The target is the glycine cleavage system H protein of Desulforamulus ferrireducens, or possibly one domain of it. Its site combines an N-terminal stretch bearing hydrophobic side chains and lysines with a largely helical, acidic region near the C-terminus. The binder was a nanobody, and both chains are numbered sequentially. All structures and binding outcomes here were computed, and none was observed in an experiment.

Target sequence: MEVKMKKYSKEHQWIEVMGNRGRMGITKFASEQLGNIVYLELPTVGDQTTANEPMTIVESVKSSSDVYSPVSGEVVAVNEELGDAPELLNEDPEGKAWIAEILLDNPVELEDLMTEEEYFDFIK

Starting nanobody: QVQLVESGGGLVRTGGSLRLSCAASGSLSGFAEFKWYRQAPGLQREWIATISSRRPPRYASSVEGRFTGSRENEETVYLYLNNLEPEDTAVYYCEVVDLLRGLSYWGQGTQVTVSS

Modelled complex:
Amino acid sequence: MEVKMKKYSKEHQWIEVMGNRGRMGITKFASEQLGNIVYLELPTVGDQTTANEPMTIVESVKSSSDVYSPVSGEVVAVNEELGDAPELLNEDPEGKAWIAEILLDNPVELEDLMTEEEYFDFIK
Amino acid sequence: QVQLVESGGGLVRTGGSLRLSCAASGSLSGFAEFKWYRQAPGLQREWIATISSRRPPRYASSVEGRFTGSRENEETVYLYLNNLEPEDTAVYYCEVVDLLRGLSYWGQGTQVTVSS
Repeated sequence: MEVKMKKYSKEHQWIEVMGNRGRMGITKFASEQLGNIVYLELPTVGDQTTANEPMTIVESVKSSSDVYSPVSGEVVAVNEELGDAPELLNEDPEGKAWIAEILLDNPVELEDLMTEEEYFDFIK
Repeated sequence: QVQLVESGGGLVRTGGSLRLSCAASGSLSGFAEFKWYRQAPGLQREWIATISSRRPPRYASSVEGRFTGSRENEETVYLYLNNLEPEDTAVYYCEVVDLLRGLSYWGQGTQVTVSS
């Protein structure tokens, strides 16, 4: 049975994968730690990502933080709505506020990421 | 098509031990992530362990220190249940996710009953 897999990084990103593509964003935990988010630099379609390396920047009223990529691959879509409405990252970070869709270069990298149950235990 | 079979359940006394097995029949990609769950009567299914090909096993806090997971090969994993208590009584289920194929399979479960 084909499944939609959701995985989490230590840097507080999520990725939801179907087949060889995944949408990623920041976790609810990260959004809460950042506070009011005022800016997200949108990635560009065609950008190459590398697992555990910065792919863009998010800014809150408190600070500026790197957003790390959970996987290596190519950005094939971006959520343009976040350019106009970065507050969606506070409102629905793991749904409407997906940041980029990545075509995975190496799906086995998903094994290096945490499951949902592991992540919730990690952030306690 | 892959089929999973759990085995090794049974009746044991408090303080006893069991070894559960989860064996896949059929082809897995070699990058499969096995997970153990349990469901006690009247309760929701609970995740208890994850056994990956490249990472150390991970455990829910409720069983850490008492349960140990291991991997025999690409198609077979074990769960060692030690210091069993009546609260561990449940049907134990295995799931495997084939990460390269994006497919998930479930076993039918094996009953563990811990008597006082």

Each design was made from, and compared with, the best one so far, called the parent.

The first design combined Phe31→Tyr in CDR1 with Ser104→Tyr in CDR3, and scored below the parent. Phe31 had rested against the target's Val108, while Ser104 touched the target's Val3 and made a backbone hydrogen bond to its Met1. The variant could not be placed reliably, leaving either the added hydroxyl at 31 or the bulk at 104 as a possible cause.

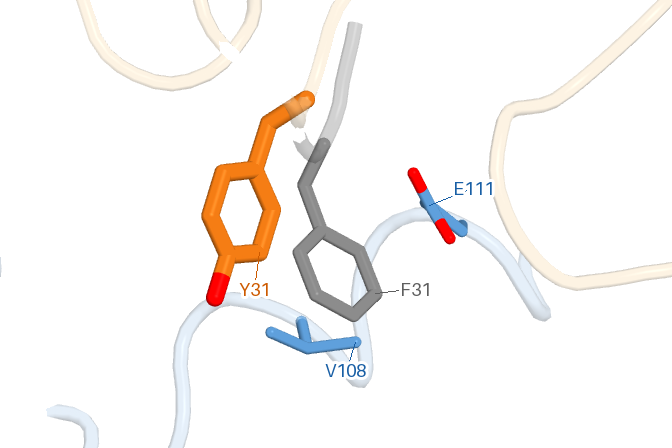
Phe31→Tyr beside the target's Val108 and Glu111, with the old side chain gray, the new one orange and target residues blue. Throughout, dashed lines are the polar contacts of just the one model drawn; the discussion ignores those that don't recur across predictions.

Ser53→Asn, Arg54→Tyr and Arg55→Phe, all in CDR2, were together predicted to be damaging. Ser53 had hydrogen-bonded to the target's Glu111, Arg54 had formed salt bridges with its Glu111 and Asp112, and Arg55 with its Glu118. No dependable pose emerged. Removing both positive charges from a loop facing so many carboxylates was plausibly too costly.

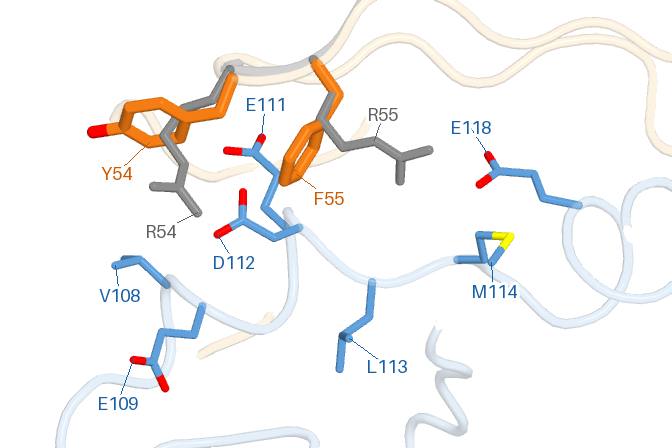
Arg54→Tyr and Arg55→Phe, overlaid on the parent's pose, near the target's Glu111, Asp112 and Glu118.

With Phe31→Gly and Glu33→Asp in CDR1 and Ser53→Lys in CDR2, the next design fell below the parent. Its placement was uncertain. Glycine left no side chain to meet the target's Val108, and the shorter aspartate may have struggled to keep Glu33's salt bridge with the target's Lys7.

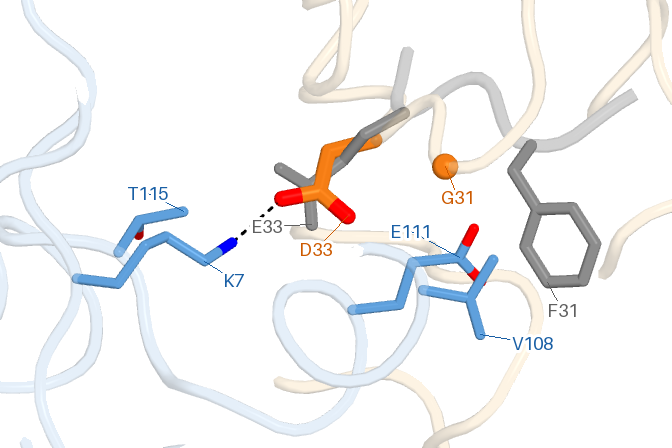
Phe31→Gly and Glu33→Asp with the target's Lys7, Val108 and Glu111.

Pairing Arg54→Asn in CDR2 with Leu103→Phe in CDR3 was predicted to be damaging. Arg54 had engaged the target's Val108, Glu111 and Asp112, and Leu103 had lain against its Met1 and Glu2. Asparagine may cover too little of that surface, but without a settled pose the two changes could not be separated.

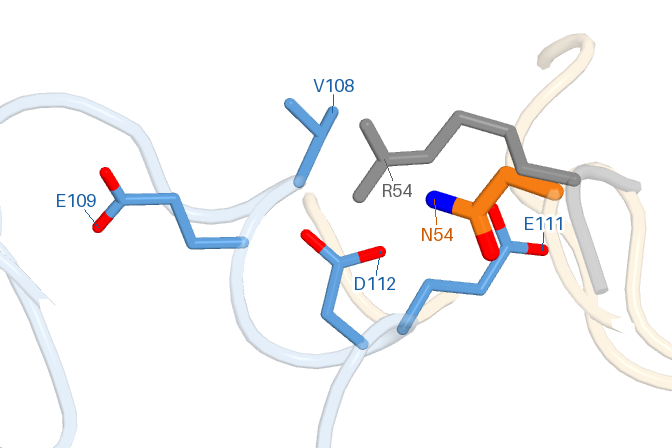
Arg54→Asn, superimposed on the parent's pose, by the target's Val108, Glu111 and Asp112.

A design carrying Arg58→Lys in CDR2 with Val97→Phe and Leu99→Asn in CDR3 scored below the parent. Arg58 had leaned on the target's Glu118, and Val97 and Leu99 had both touched its Met5. The model found no convincing arrangement. A bulky ring and a polar amide may have been poor partners for the nonpolar methionine.

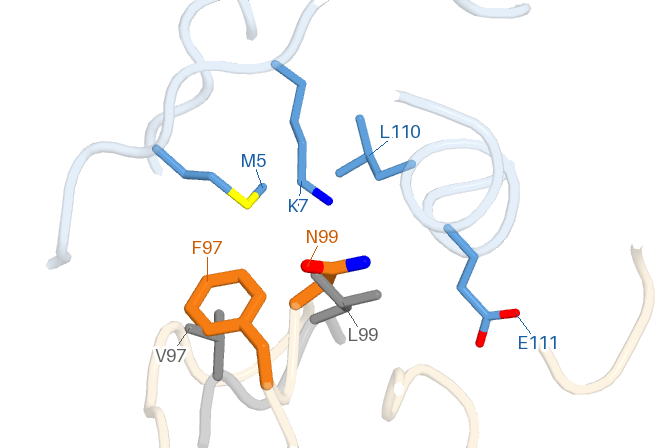
Val97→Phe and Leu99→Asn near the target's Met5, Lys7 and Glu111.

Phe31→Met in CDR1, with Ser53→Trp and Arg58→Asn in CDR2, was predicted to be damaging. The parent's residues had met the target's Val108, Glu111 and Glu118, respectively, but the variant's contacts were unresolved. Tryptophan might have crowded a spot that had held a small serine.

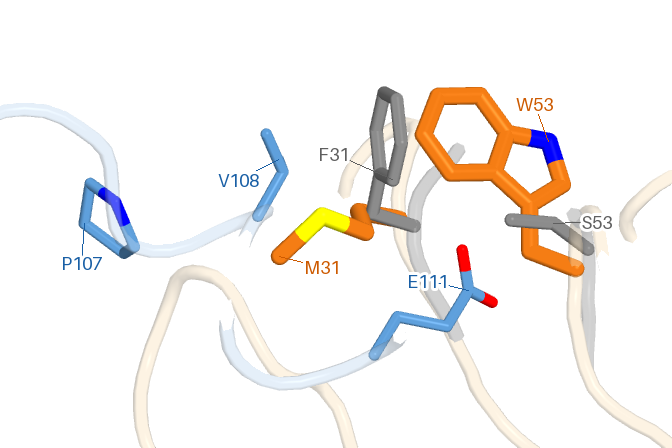
Phe31→Met and Ser53→Trp, laid over the parent's pose, with the target's Pro107, Val108 and Glu111.

The CDR3 changes Val97→Ile and Leu103→Val were predicted to be tolerated, scoring about level with the parent, which was retained. Ile97 still touched the target's Met5, and Val103 kept the target's Met1 while giving up its Glu2. Both swaps preserved branched, hydrophobic character, which probably explains the similar result.

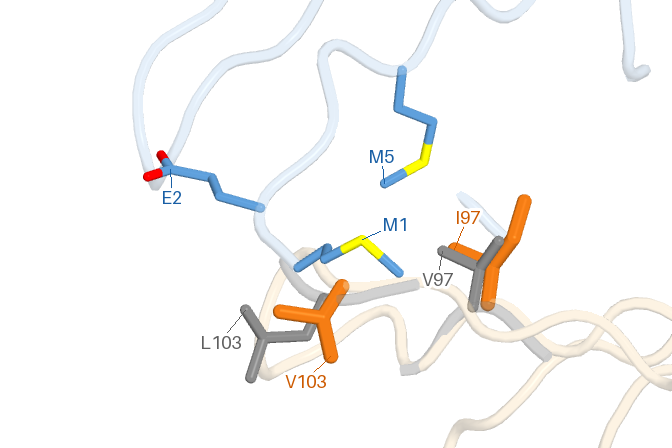
Val97→Ile and Leu103→Val alongside the target's Met1, Glu2 and Met5.

Val97→Ala and Leu100→Phe, also in CDR3, scored below the parent. Val97 had contacted the target's Met5 and Leu100 its Pro107, and the variant had no trustworthy pose. Alanine may have been too short to reach the methionine, although the phenylalanine could also have been responsible.

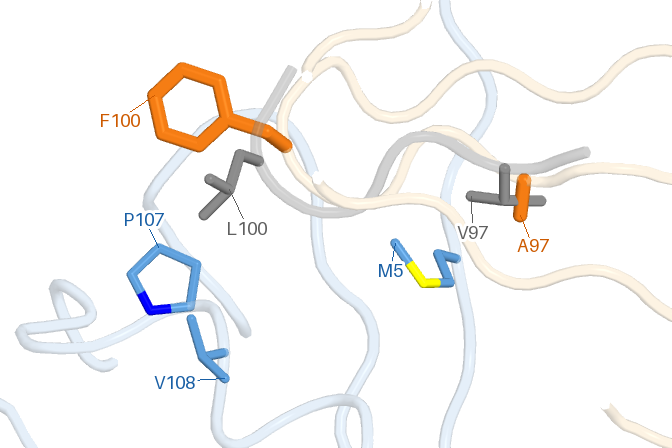
Val97→Ala and Leu100→Phe with the target's Met5, Pro107 and Val108.

In CDR2, Ser52→Leu and Arg54→His were predicted to be advantageous, and this design became the parent. Ser52 had only grazed the target's Glu111, whereas leucine settled against it. His54 gave up arginine's salt bridges but hydrogen-bonded to that glutamate and lay against both it and the target's Val108. Nearby, Phe31 reached the target's Pro107 and Arg55 gained a salt bridge with its Asp112, though Ser53 and Arg55 each lost a hydrogen bond. Close fit around the glutamate seemed to matter more than a charge at 54, but neither change was tested alone.

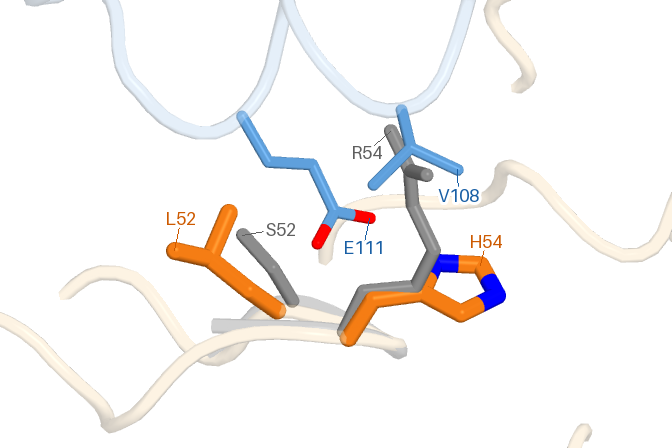
Ser52→Leu and Arg54→His at the target's Val108 and Glu111, with the old binder overlaid on the new pose.

Arg58→His in CDR2 and Leu100→Gln in CDR3 gave a design that scored below the new parent. Arg58 had made a salt bridge with the target's Glu118 and hydrogen bonds to the backbone of its Glu111 and Leu113. His58 still touched and hydrogen-bonded to that Glu118, but lost the rest. Position 100 merely lost a glancing contact with the target's Gly19, so the missing reach and charge of arginine were the likelier cause.

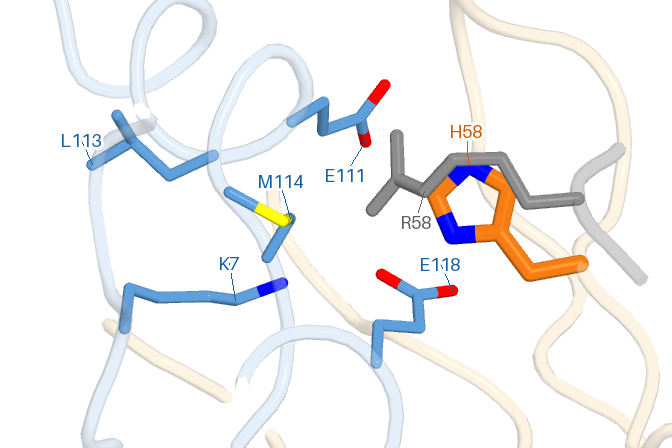
Arg58→His among the target's Lys7, Glu111, Leu113 and Glu118.

Ala32→Leu in CDR1, with Gly102→Leu and Leu103→Arg in CDR3, was predicted to be tolerated, leaving the parent in place. Leu102 kept glycine's backbone hydrogen bond to the target's Val3 and added contacts with its Met5 and Met18. Arg103 held the target's Met1 but not its Glu2, and Leu32 just brushed its Glu111. Gains elsewhere, including hydrogen bonding from Ser61 to the target's Asp121, may have been offset by Arg58's looser contact with the target's Glu118.

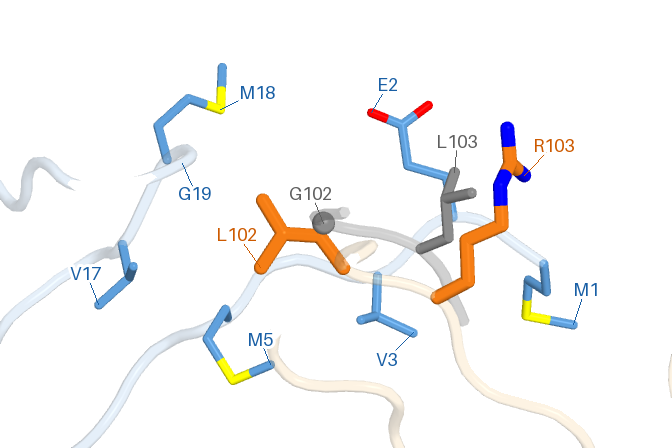
Gly102→Leu and Leu103→Arg near the target's Met1, Val3, Met5 and Met18.

Ala32→Leu and Gly102→Leu, this time joined by Phe34→Thr in CDR1, scored below the parent. Leu102 spread over the target's Val3, Met5, Val17 and Met18 but lost its backbone hydrogen bond. Val97 left the target's Met5, Phe31 left its Pro107, and His54 lost a hydrogen bond to its Glu111. Neither residue at 34 touched the target steadily, so threonine may have acted indirectly, by weakening the support beneath the loops.

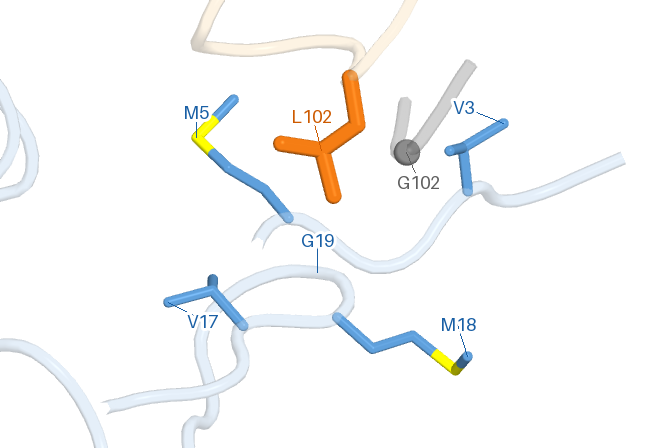
Gly102→Leu with the target's Val3, Met5, Val17 and Met18.

Thr50→Tyr in CDR2, combined with Leu99→Lys and Gly102→Ser in CDR3, was predicted to be severely damaging. Thr50 had hydrogen-bonded to the target's Glu118, Leu99 had touched its Met5, and Gly102 had paired with the backbone of its Val3. No reliable complex was modelled. Tyrosine may have overfilled threonine's space, and lysine brought a charge to a hydrophobic contact.

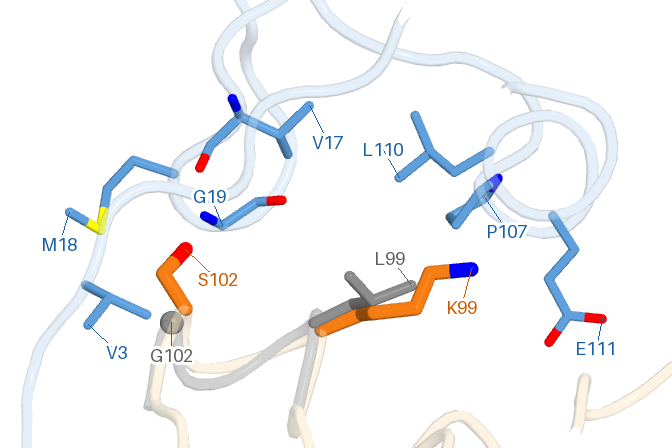
Leu99→Lys and Gly102→Ser, placed on the parent's pose, with the target's Val3, Val17 and Glu111.

The CDR1 pair Phe31→Ile and Phe34→Thr scored far below the parent. Phe31 had covered the target's Pro107 and Val108, while Phe34 had no lasting target contact. The variant's position could not be pinned down. Losing both rings may have cost a flat packing surface and some internal support at once.

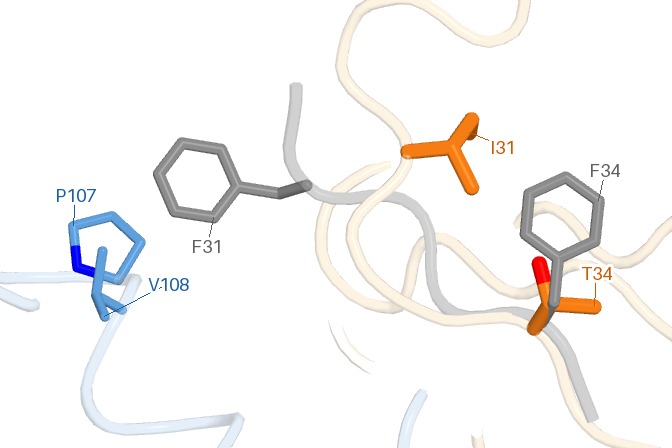
Phe31→Ile and Phe34→Thr, overlaid on the parent's pose, by the target's Pro107 and Val108.

Lys35→Tyr in CDR1, with Leu100→Asp and Ser104→Leu in CDR3, was predicted to be strongly advantageous, and all three were carried forward. Tyr35 rested on the target's Thr115, which lysine had only skimmed. Leu104 kept contact with the target's Val3, and Asp100 had no stable partner. Glu33 now reached the target's Met5, and Leu99 gained its Val3 and Lys4. The backbone hydrogen bonds from positions 102 and 104 disappeared, suggesting that better side-chain packing outweighed them, though no single change could be credited.

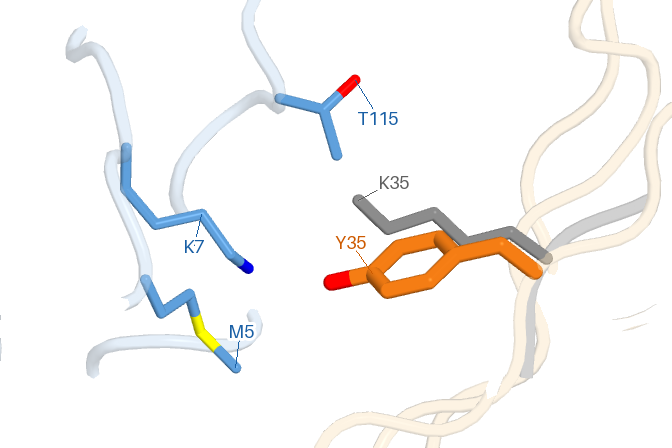
Lys35→Tyr with the target's Met5, Lys7 and Thr115.

Phe31→Tyr in CDR1, His54→Asn in CDR2 and Leu99→His in CDR3 together scored far below this parent. Phe31 and His54 had shared the target's Val108, and Leu99 had nestled among its Val3, Lys4, Met5 and Val17. The new contacts could not be determined, but added polarity at 31 and 99 and the loss of the ring at 54 could each have disturbed that packing.

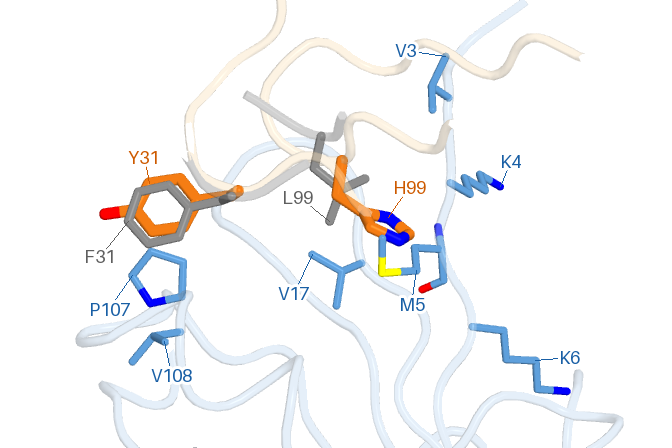
Phe31→Tyr and Leu99→His, superimposed on the parent's pose, near the target's Val3, Met5, Val17, Pro107 and Val108.

The best design overall carried Lys35→Tyr, Ser52→Leu, Arg54→His, Leu100→Asp and Ser104→Leu. It scored far above the starting nanobody, with an interface predicted at moderate confidence.

Final nanobody: QVQLVESGGGLVRTGGSLRLSCAASGSLSGFAEFYWYRQAPGLQREWIATILSHRPPRYASSVEGRFTGSRENEETVYLYLNNLEPEDTAVYYCEVVDLDRGLLYWGQGTQVTVSS

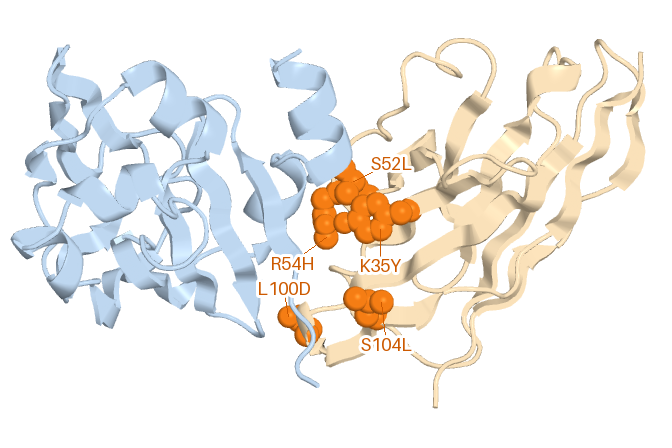
The whole final complex, with the target pale blue, the binder pale orange and side chains that differ from the start as orange spheres.

Against the target's acidic region, the predictions favor close packing backed by well-placed charges. The binder's Leu52 and His54 fitted around the target's Glu111, while Arg55 and Arg58 paired with its Asp112 and Glu118. Small, polar Thr50 also hydrogen-bonded to that Glu118, and framework Trp47 lay against the target's Glu117 and Glu118. In CDR1, the predictions favor Phe31 over the target's Pro107 and Val108, an acidic Glu33 opposite its Lys7, and an aromatic Tyr35 on its Thr115. The target's Val3, Met5 and Val17 appear to want aliphatic partners, supplied by valine or isoleucine at binder position 97 and leucines at 99 and 104.

The predictions argue against polar residues at binder position 99, much larger or smaller ones at 97, bulk at 50 or 53, and replacing Phe31, Phe34 or the arginines at 55 and 58. Because changes always came in groups, these cautions are inferences about individual positions.